Q: How can a nanobody grip a surface where hydrophobic side chains lie among polar and charged ones, and burying a polar group costs it its bonds to water? The site spans helices and loops of a bacterial protein annotated as "Pathogenicity locus".

The target is: MKSDLLSIPGIGRTFVKDFARIGIHSISDLVGQDPSALYQSLCEVNAAEAHATSKNYLYVFRMAVYYANGGRDSTKLKWHVWKD

The starting nanobody is: EVQLVESGGGLVQPGGSLRLSCAASGFTSSIFYMSWVRQAPGKGLEWVATINNDGSRIYYVDSVKGRFTISRDNAKKSLYLQMNSLRAEDTAVYYCARLYGGAIGEDALKYISHRGQGTLVTVSS

A model of the two together, with the target as the first chain:
């Protein structure tokens, strides 16, 4: 399956699978989303499978939402710059 | 723990009105999309309405447009459904639901993260 989510720098097939588990199937689905809500949702889905979720997912979600809302600054398209 | 508690259901005549409430607790409700869904006796779950996190985007199933209004008060952690011009086919158990993502329509049913116990609305002569 080809997904436009793969167009987001740093987003690979593993993230696309995780996005699908929380109802995000395209870049347009990310527009206006709150990254903390995406992270909490993934944490809940993973916890139901007895898996922990790295805080790095929150940082990736912040970057992905920035991209979906039109952000294209290459220095911001790296997940680690979205750390608290 | 996440809790959603619906209230406001009851018996009403056709053409009447009811206002449903949902109290949310155990999570930061203001960052999630919320929905009302319903289940008529002997039938499957049906999506009714969705409201996004700040209330700026609102969606309804066609059968309730113009009659039902979804709203939220994030300060009170509450979700509402104002139901006017009620019809017999609106008879159902109504559930408040928190969603993963922002799906609408029948897709929203696939992404319910939490749902309350429901409140019964009966529309009958």
């Amino acid at each position: 399956m080809k997904s436009d989510l793969l167009s987001i720098p740093g987003i690979g097939r593993t993230f696309v699978k995780d996005f699908a588990r929380i109802g995000i199937h395209s870049i347009s689905d990310l527009v206006g989303q709150d990254p903390s809500a995406l992270y909490q949702s993934l944490c809940e889905v993973n916890a139901a499978e007895a898996h922990a979720t790295s805080k790095n997912y929150l940082y990736v979600f912040r970057m992905a939402v920035y991209y979906a809302n039109g952000g294209r600054d290459s220095t911001k398209l790296k997940w680690h710059v979205w750390k608290d | 723990e996440v809790q959603l508690v619906e209230s406001g259901g009851g018996l009403v005549q056709p053409g009447g009105s009811l206002r449903l409430s949902c109290a949310a607790s155990g999570f930061t409700s203001s960052i999630f999309y919320m929905s009302w869904v319903r289940q008529a006796p002997g039938k499957g779950l049906e999506w009714v309405a969705t409201i996004n996190n700040d209330g700026s985007r609102i969606y309804y199933v066609d059968s309730v447009k113009g009659r039902f209004t979804i709203s939220r008060d994030n300060a009170k952690k509450s979700l509402y459904l104002q139901m006017n011009s009620l019809r017999a086919e609106d008879t159902a158990v109504y559930y408040c639901a928190r969603l993963y993502g922002g799906a609408i329509g029948e897709d929203a049913l696939k992404y319910i993260s939490h749902r309350g116990q429901g409140t019964l609305v009966t529309v009958s002569s």

A: At the start, binder Ile31 and Phe32 in CDR1 rest around target Ala37. In CDR3, Arg98 forms a salt bridge with target Glu44, Tyr100 and Gly101 meet target Ile22, and Tyr111 reaches target His25. Numbering is sequential along each chain, without an antibody scheme. All structures and effects here are model predictions, untested by experiment. Each variant is built on and compared with the template, the best design so far.

Q: Do threonine 28 to aspartate and tyrosine 33 to serine disrupt association with the target?

A: No, predicted association is strongly promoted, and this becomes the template. Binder position 28 has no stable target contact either way. Tyr33 grazes target Gln33, whereas serine makes no lasting contact. Shedding bulk may help, but this pair cannot show which edit matters.

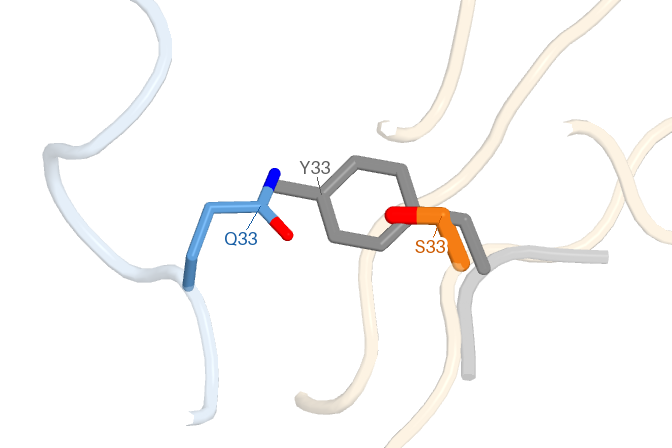
Tyrosine 33 to serine near target Gln33, with the old side chain gray, the new one orange and the target blue. The close-ups each come from a single predicted structure, whose polar contacts are dashed; only those that persist from model to model count as bonds in the text.

Q: Does the tyrosine 111 to asparagine variant hold on more tightly?

A: Seemingly not; its modelled grip loosens sharply. The tyrosine lies against target Gly23 and hydrogen-bonds to target His25, while the variant has no reliable placement. Asparagine can form hydrogen bonds too, but probably lacks the reach and broad face this loop needs.

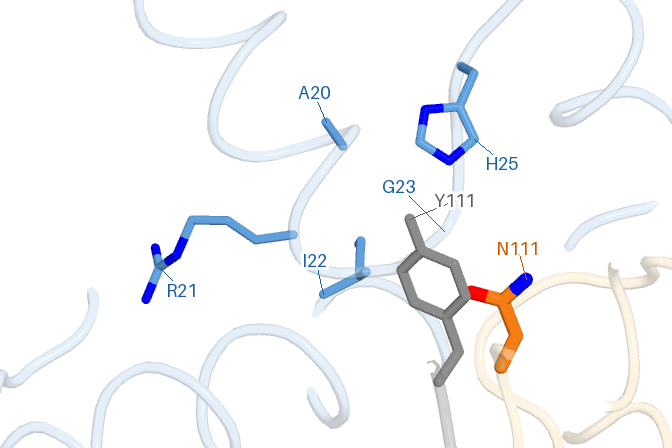
Tyrosine 111 to asparagine, with target Ile22, Gly23 and His25.

Q: Does glycine 101 to alanine reduce affinity?

A: Yes, predicted affinity falls. The glycine backbone hydrogen-bonds to the backbone of target Ile22. Alanine trades that for contacts with target Ala37 and Leu38 and a backbone hydrogen bond to target Ser41. Its methyl group may push the loop out of a better arrangement.

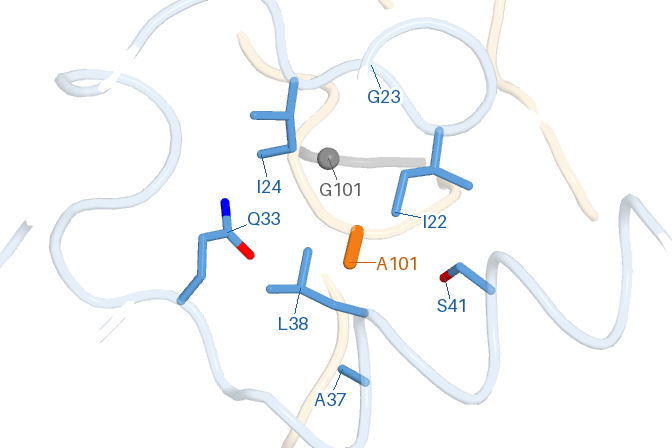
Glycine 101 to alanine among target Ile22, Ala37, Leu38 and Ser41.

Q: Is asparagine 53 to valine with tyrosine 100 to phenylalanine a favourable change?

A: No, it is predicted to be very unfavourable. Phenylalanine keeps tyrosine's contacts with target Ile22, Ser41 and Val45. In CDR2, Asn53 brushes target Gly32 and Asp34, and valine only the former. Both edits remove polar groups, but these small contact changes leave the large loss unexplained.

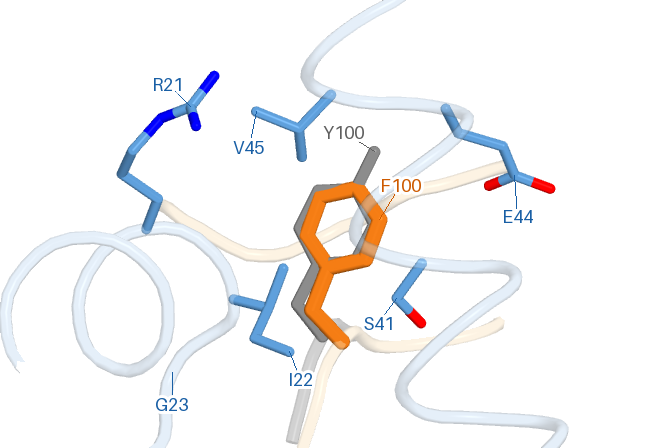
Tyrosine 100 to phenylalanine, with target Ile22, Ser41, Glu44 and Val45.

Q: Should serine 29 to phenylalanine with lysine 110 to glutamate be avoided?

A: As a pair, yes; computed binding drops steeply. Neither position holds a target contact before or after. Reversing a charge near a site with several acidic residues could be costly, but the two edits are not separated here.

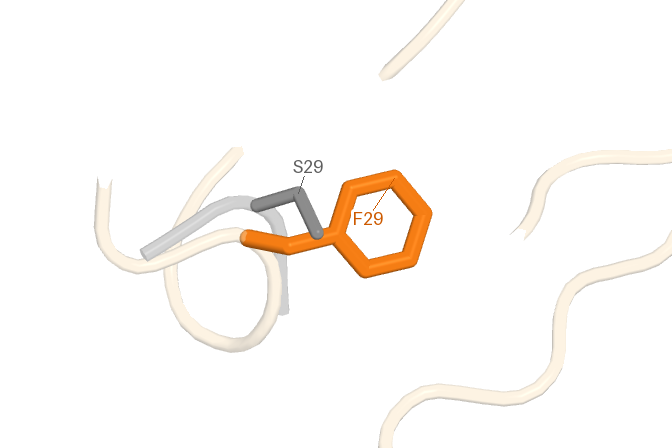
Serine 29 to phenylalanine, with no target residue close enough to draw.

Q: Does isoleucine 31 to tyrosine disrupt association?

A: Yes, predicted association is severely disrupted. Isoleucine nestles against target Asp34, Ser36 and Ala37, and with tyrosine the binder's position becomes uncertain. The long, rigid side chain may not fit where a compact, branched one does.

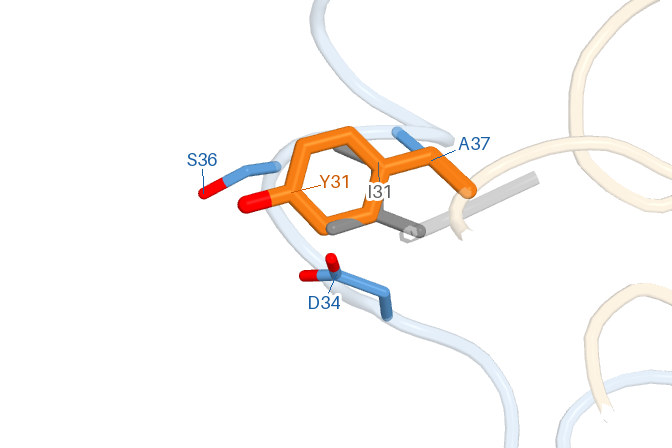
Isoleucine 31 to tyrosine beside target Asp34, Ser36 and Ala37.

Q: Does the isoleucine 31 to threonine variant hold on more tightly?

A: Seemingly not; its computed grip loosens. Threonine keeps target Asp34 but loses Ser36 and Ala37, although binder Asn53 gains a hydrogen bond to the target's Gly32 backbone. Threonine is branched like isoleucine but shorter and more polar, so it probably covers this patch less well.

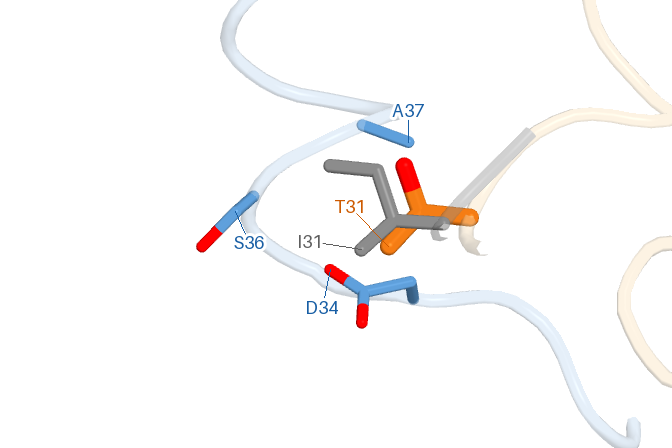
Isoleucine 31 to threonine beside target Asp34, Ser36 and Ala37.

Q: Do isoleucine 58 to threonine and tyrosine 100 to arginine reduce affinity?

A: Yes, they lower the expected affinity. Binder position 58 makes no stable contact either way, and arginine retains target Ile22, Ser41 and Val45. Its hydrocarbon stem may partly replace the ring, but the contacts do not reveal which edit causes the drop.

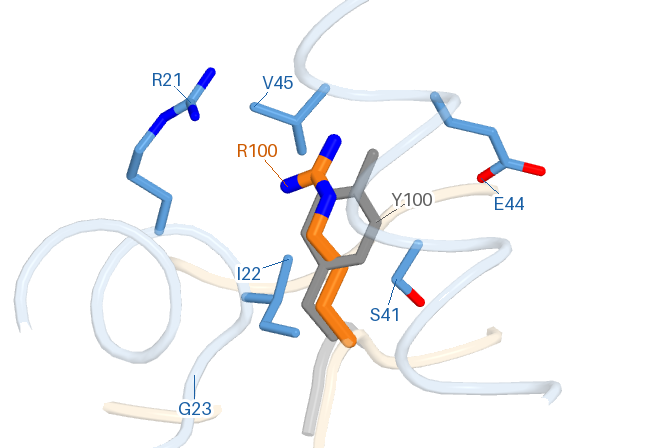
Tyrosine 100 to arginine, with target Ile22, Ser41, Glu44 and Val45.

Q: Is asparagine 53 to histidine with histidine 114 to phenylalanine favourable?

A: No, the prediction is strongly unfavourable. Where Asn53 only skims the target, histidine hydrogen-bonds to its Gly32 backbone and leans on its Asp34. Binder Asn52 bonds to that backbone too, while phenylalanine loses His114's faint contact with target Glu44. The contacts do not explain the loss, and they show that extra hydrogen bonds need not improve a design.

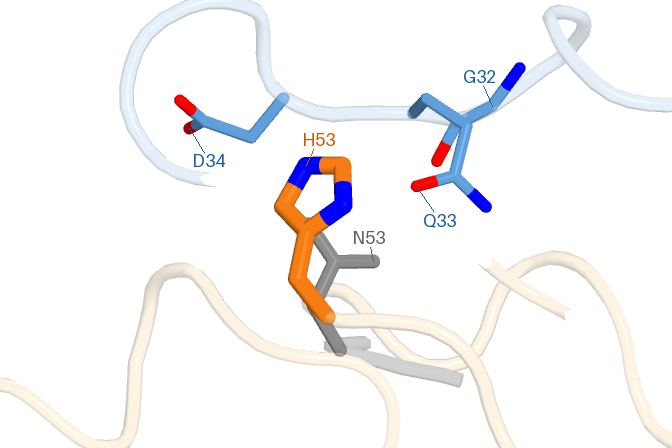
Asparagine 53 to histidine near target Gly32, Gln33 and Asp34.

Q: Should glycine 101 to aspartate be avoided?

A: Yes, predicted binding drops greatly, and no dependable bound arrangement emerges. Lacking a side chain probably lets glycine approach the backbone of target Ile22 closely. Aspartate adds more bulk than alanine, plus a charge that is costly to bury.

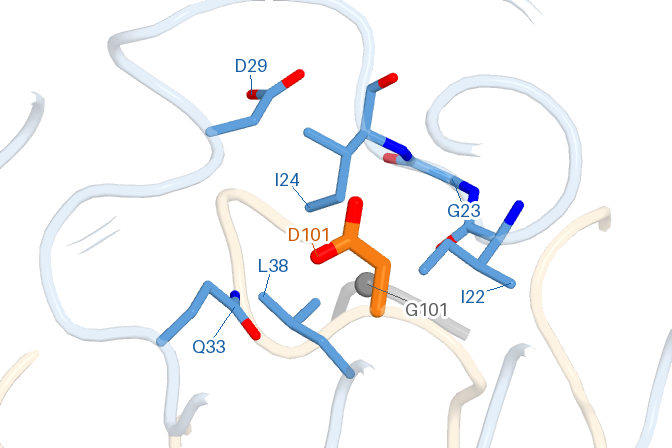
Glycine 101 to aspartate, overlaid on the template's pose near target Ile22, Ile24 and Asp29.

Q: Do tyrosine 100 to valine and serine 113 to aspartate disrupt association?

A: Yes, modelled association suffers badly, and the binder cannot be placed with confidence. Valine may be too short to span target Ile22, Ser41 and Val45. Binder Ser113 grazes target Glu44, which could repel an aspartate. Either edit or both may be responsible.

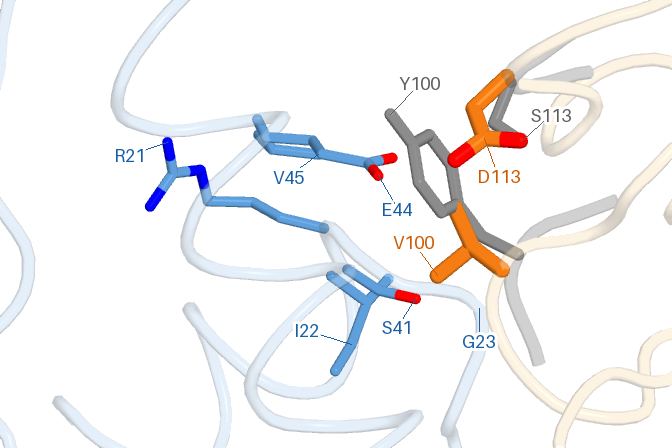
Tyrosine 100 to valine and serine 113 to aspartate, overlaid on the template's pose near target Ile22, Glu44 and Val45.

Q: Does the variant with phenylalanine 32 to leucine and tyrosine 100 to asparagine hold on more tightly?

A: Seemingly not; its predicted grip is far looser, with no trustworthy placement. The template sets one ring against target Ala37 and Gln40, and the other against target Ile22, Ser41 and Val45. Replacing both probably removes too much packing surface.

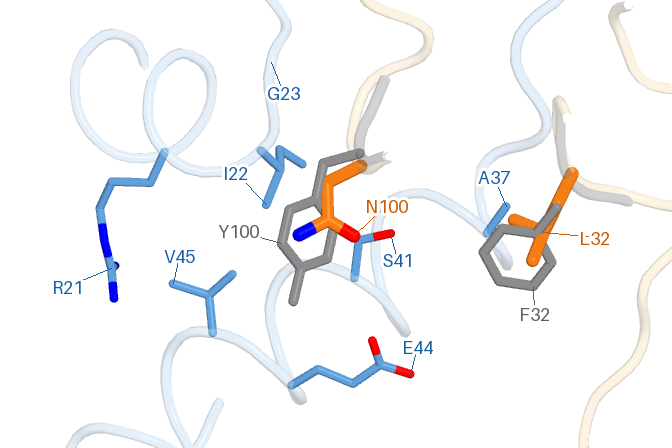
Phenylalanine 32 to leucine and tyrosine 100 to asparagine, overlaid on the template's pose near target Ile22, Ala37 and Val45.

Q: Does tyrosine 100 to glutamate reduce affinity?

A: Yes, computed affinity falls sharply, and the binding geometry is left unresolved. A carboxylate replaces the ring beside the target's hydrophobic Ile22 and Val45 and near its acidic Glu44, which plausibly combines lost packing with repulsion.

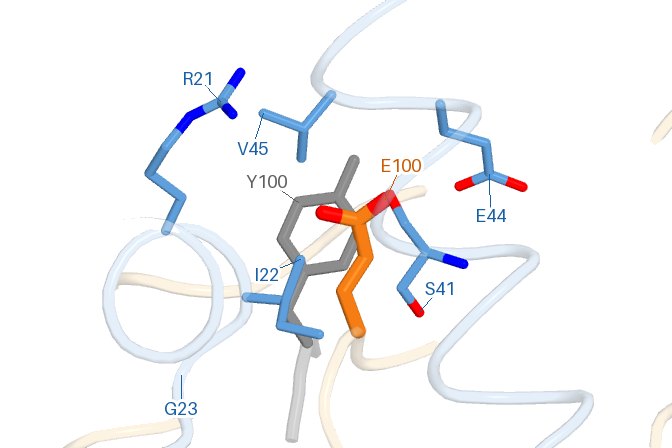
Tyrosine 100 to glutamate, overlaid on the template's pose near target Ile22, Glu44 and Val45.

Q: Is phenylalanine 32 to tryptophan a favourable change?

A: Yes, it is predicted to be favourable, and it joins the template. Tryptophan keeps target Ala37 and Gln40 and extends to Ser41. Binder Tyr100 now touches and hydrogen-bonds to target Glu44, and binder Tyr111 bonds to the target's Ala20 backbone. The larger ring seems to cover more helix and help seat CDR3.

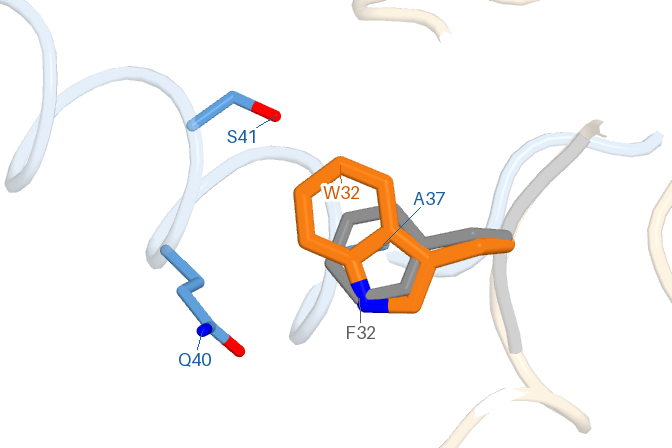
Phenylalanine 32 to tryptophan beside target Ala37, Gln40 and Ser41.

Q: Should tyrosine 111 to leucine be avoided?

A: Yes, expected binding drops heavily, and no convincing complex emerges. Here tyrosine covers target Ile22 and Gly23 and hydrogen-bonds to the target's His25 and Ala20 backbone. Leucine's side chain can form neither bond. Together with the asparagine result, this suggests that the position needs both packing surface and a polar tip.

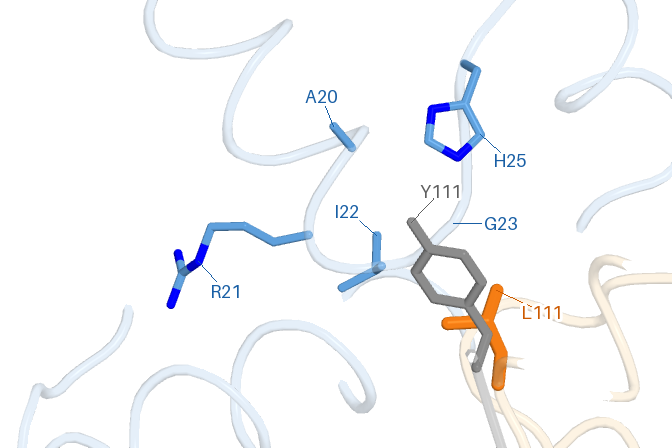
Tyrosine 111 to leucine, with target Ala20, Ile22, Gly23 and His25.

Q: Does serine 33 to tyrosine disrupt association?

A: Yes, predicted association weakens. Serine only brushes target Gln33 in this template, while tyrosine presses against it, and binder Asn53 gains a hydrogen bond to the target's Gly32 backbone. The added contact may amount to crowding a polar residue.

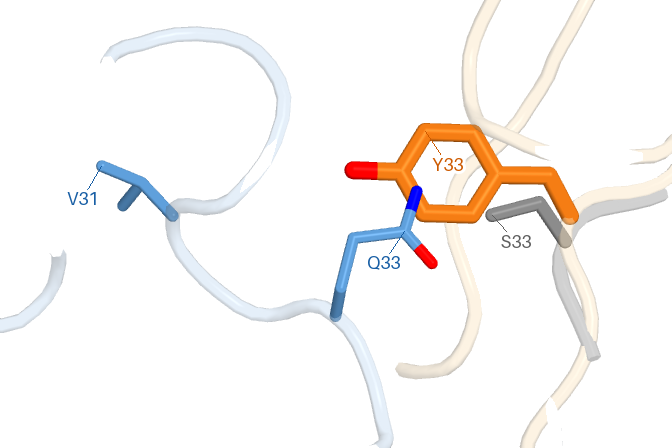
Serine 33 to tyrosine near target Val31 and Gln33.

Q: Does the variant with serine 30 to glycine and tryptophan 32 to phenylalanine hold on more tightly?

A: Seemingly not; its modelled grip loosens greatly. The smaller ring loses target Ser41, binder Tyr100 loses target Glu44, and binder Arg57 loses target Val31. That fits the earlier preference for tryptophan. Binder position 30 has no stable contact either way, though glycine's flexibility could add to the cost.

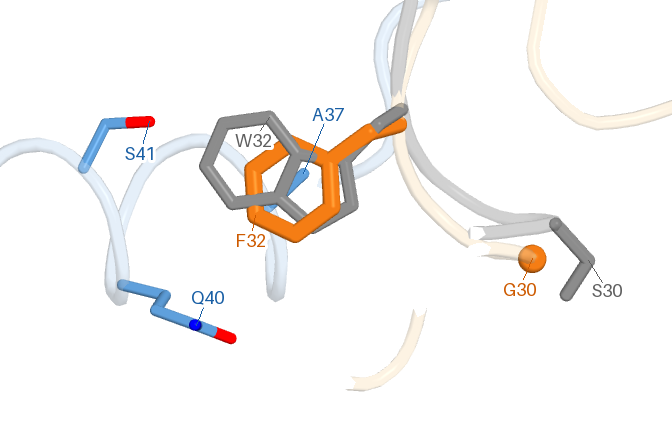
Serine 30 to glycine and tryptophan 32 to phenylalanine, with target Ala37, Gln40 and Ser41.

Q: Does serine 29 to phenylalanine alone reduce affinity?

A: No, it raises predicted affinity and is carried into the template. Neither side chain steadily touches the target, but binder Trp32 gains a hydrogen bond to target Gln40, so phenylalanine may act by shaping CDR1. This casts suspicion on lysine 110 to glutamate in the earlier pair, although the template differs.

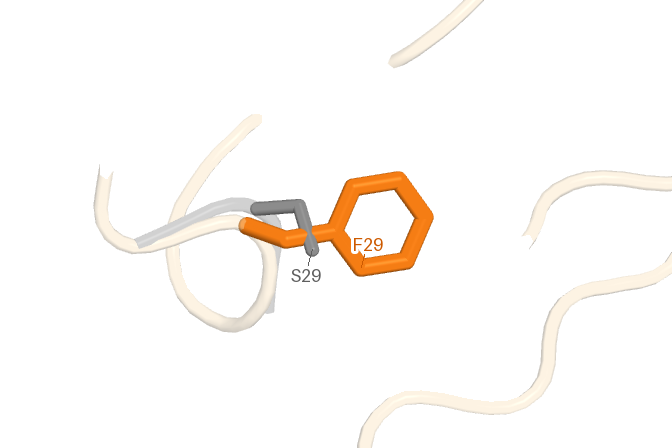
Serine 29 to phenylalanine, with no target residue near enough to show.

Q: On this template, is serine 33 to tyrosine favourable?

A: No, it is computed to be highly unfavourable. Tyrosine again turns a light touch on target Gln33 into packing, while binder Ile31 loses target Ser36 and binder Trp32 loses its hydrogen bond to target Gln40. Bulk here appears to unseat its neighbours.

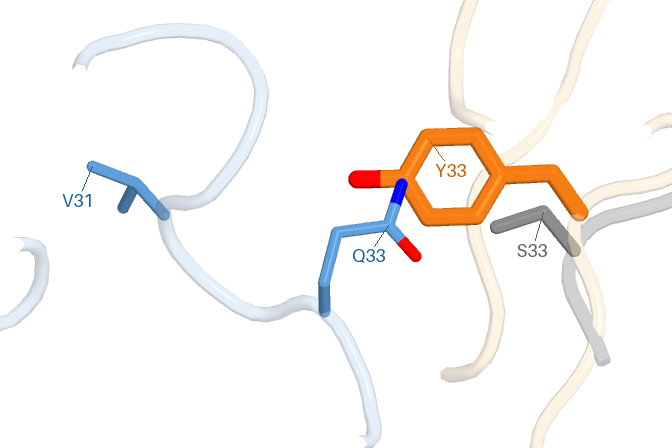
Serine 33 to tyrosine beside target Val31 and Gln33.

Q: Which design is best overall?

A: The one carrying threonine 28 to aspartate, serine 29 to phenylalanine, phenylalanine 32 to tryptophan and tyrosine 33 to serine. It is predicted to bind far better than the start, with a confidently modelled interface.

Its sequence is: EVQLVESGGGLVQPGGSLRLSCAASGFDFSIWSMSWVRQAPGKGLEWVATINNDGSRIYYVDSVKGRFTISRDNAKKSLYLQMNSLRAEDTAVYYCARLYGGAIGEDALKYISHRGQGTLVTVSS

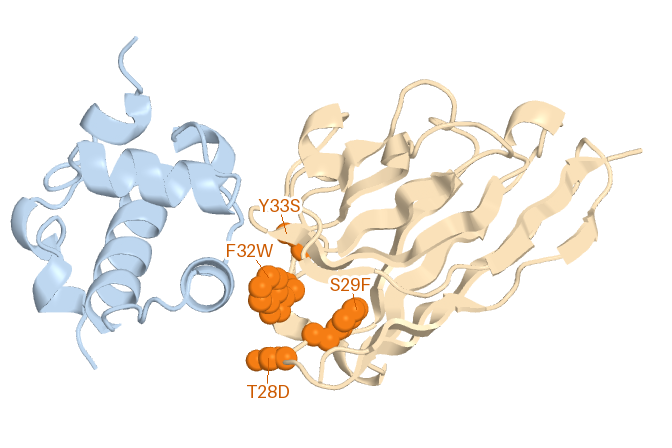
The final complex, with the target pale blue, the binder pale orange and side chains that differ from the start as orange spheres.

Q: What does this target want from a binder?

A: In CDR1, the predictions favour a compact hydrophobic Ile31 against target Asp34, Ser36 and Ala37, a broad Trp32 across target Ala37, Gln40 and Ser41, and a small Ser33. Binder Phe29 seems to help indirectly, while Asp28 is never assessed alone.

In CDR3, they favour Tyr100 spanning target Ile22 and Val45 and bonding to target Glu44, Gly101 for the backbone bond to target Ile22, and Tyr111 for packing and bonds to target Ala20 and His25. Binder Arg98's salt bridge to target Glu44 and Asn52's bond to target Gly32 complete the interface, though neither position is varied.

The predictions argue against a side chain at binder position 101, tyrosine at 31 or 33, threonine at 31, and replacing Tyr100 or Tyr111. Above all, they favour hydrogen-bonding aromatic rings at 32, 100 and 111, with small residues at 33 and 101 that appear to leave room for a close fit.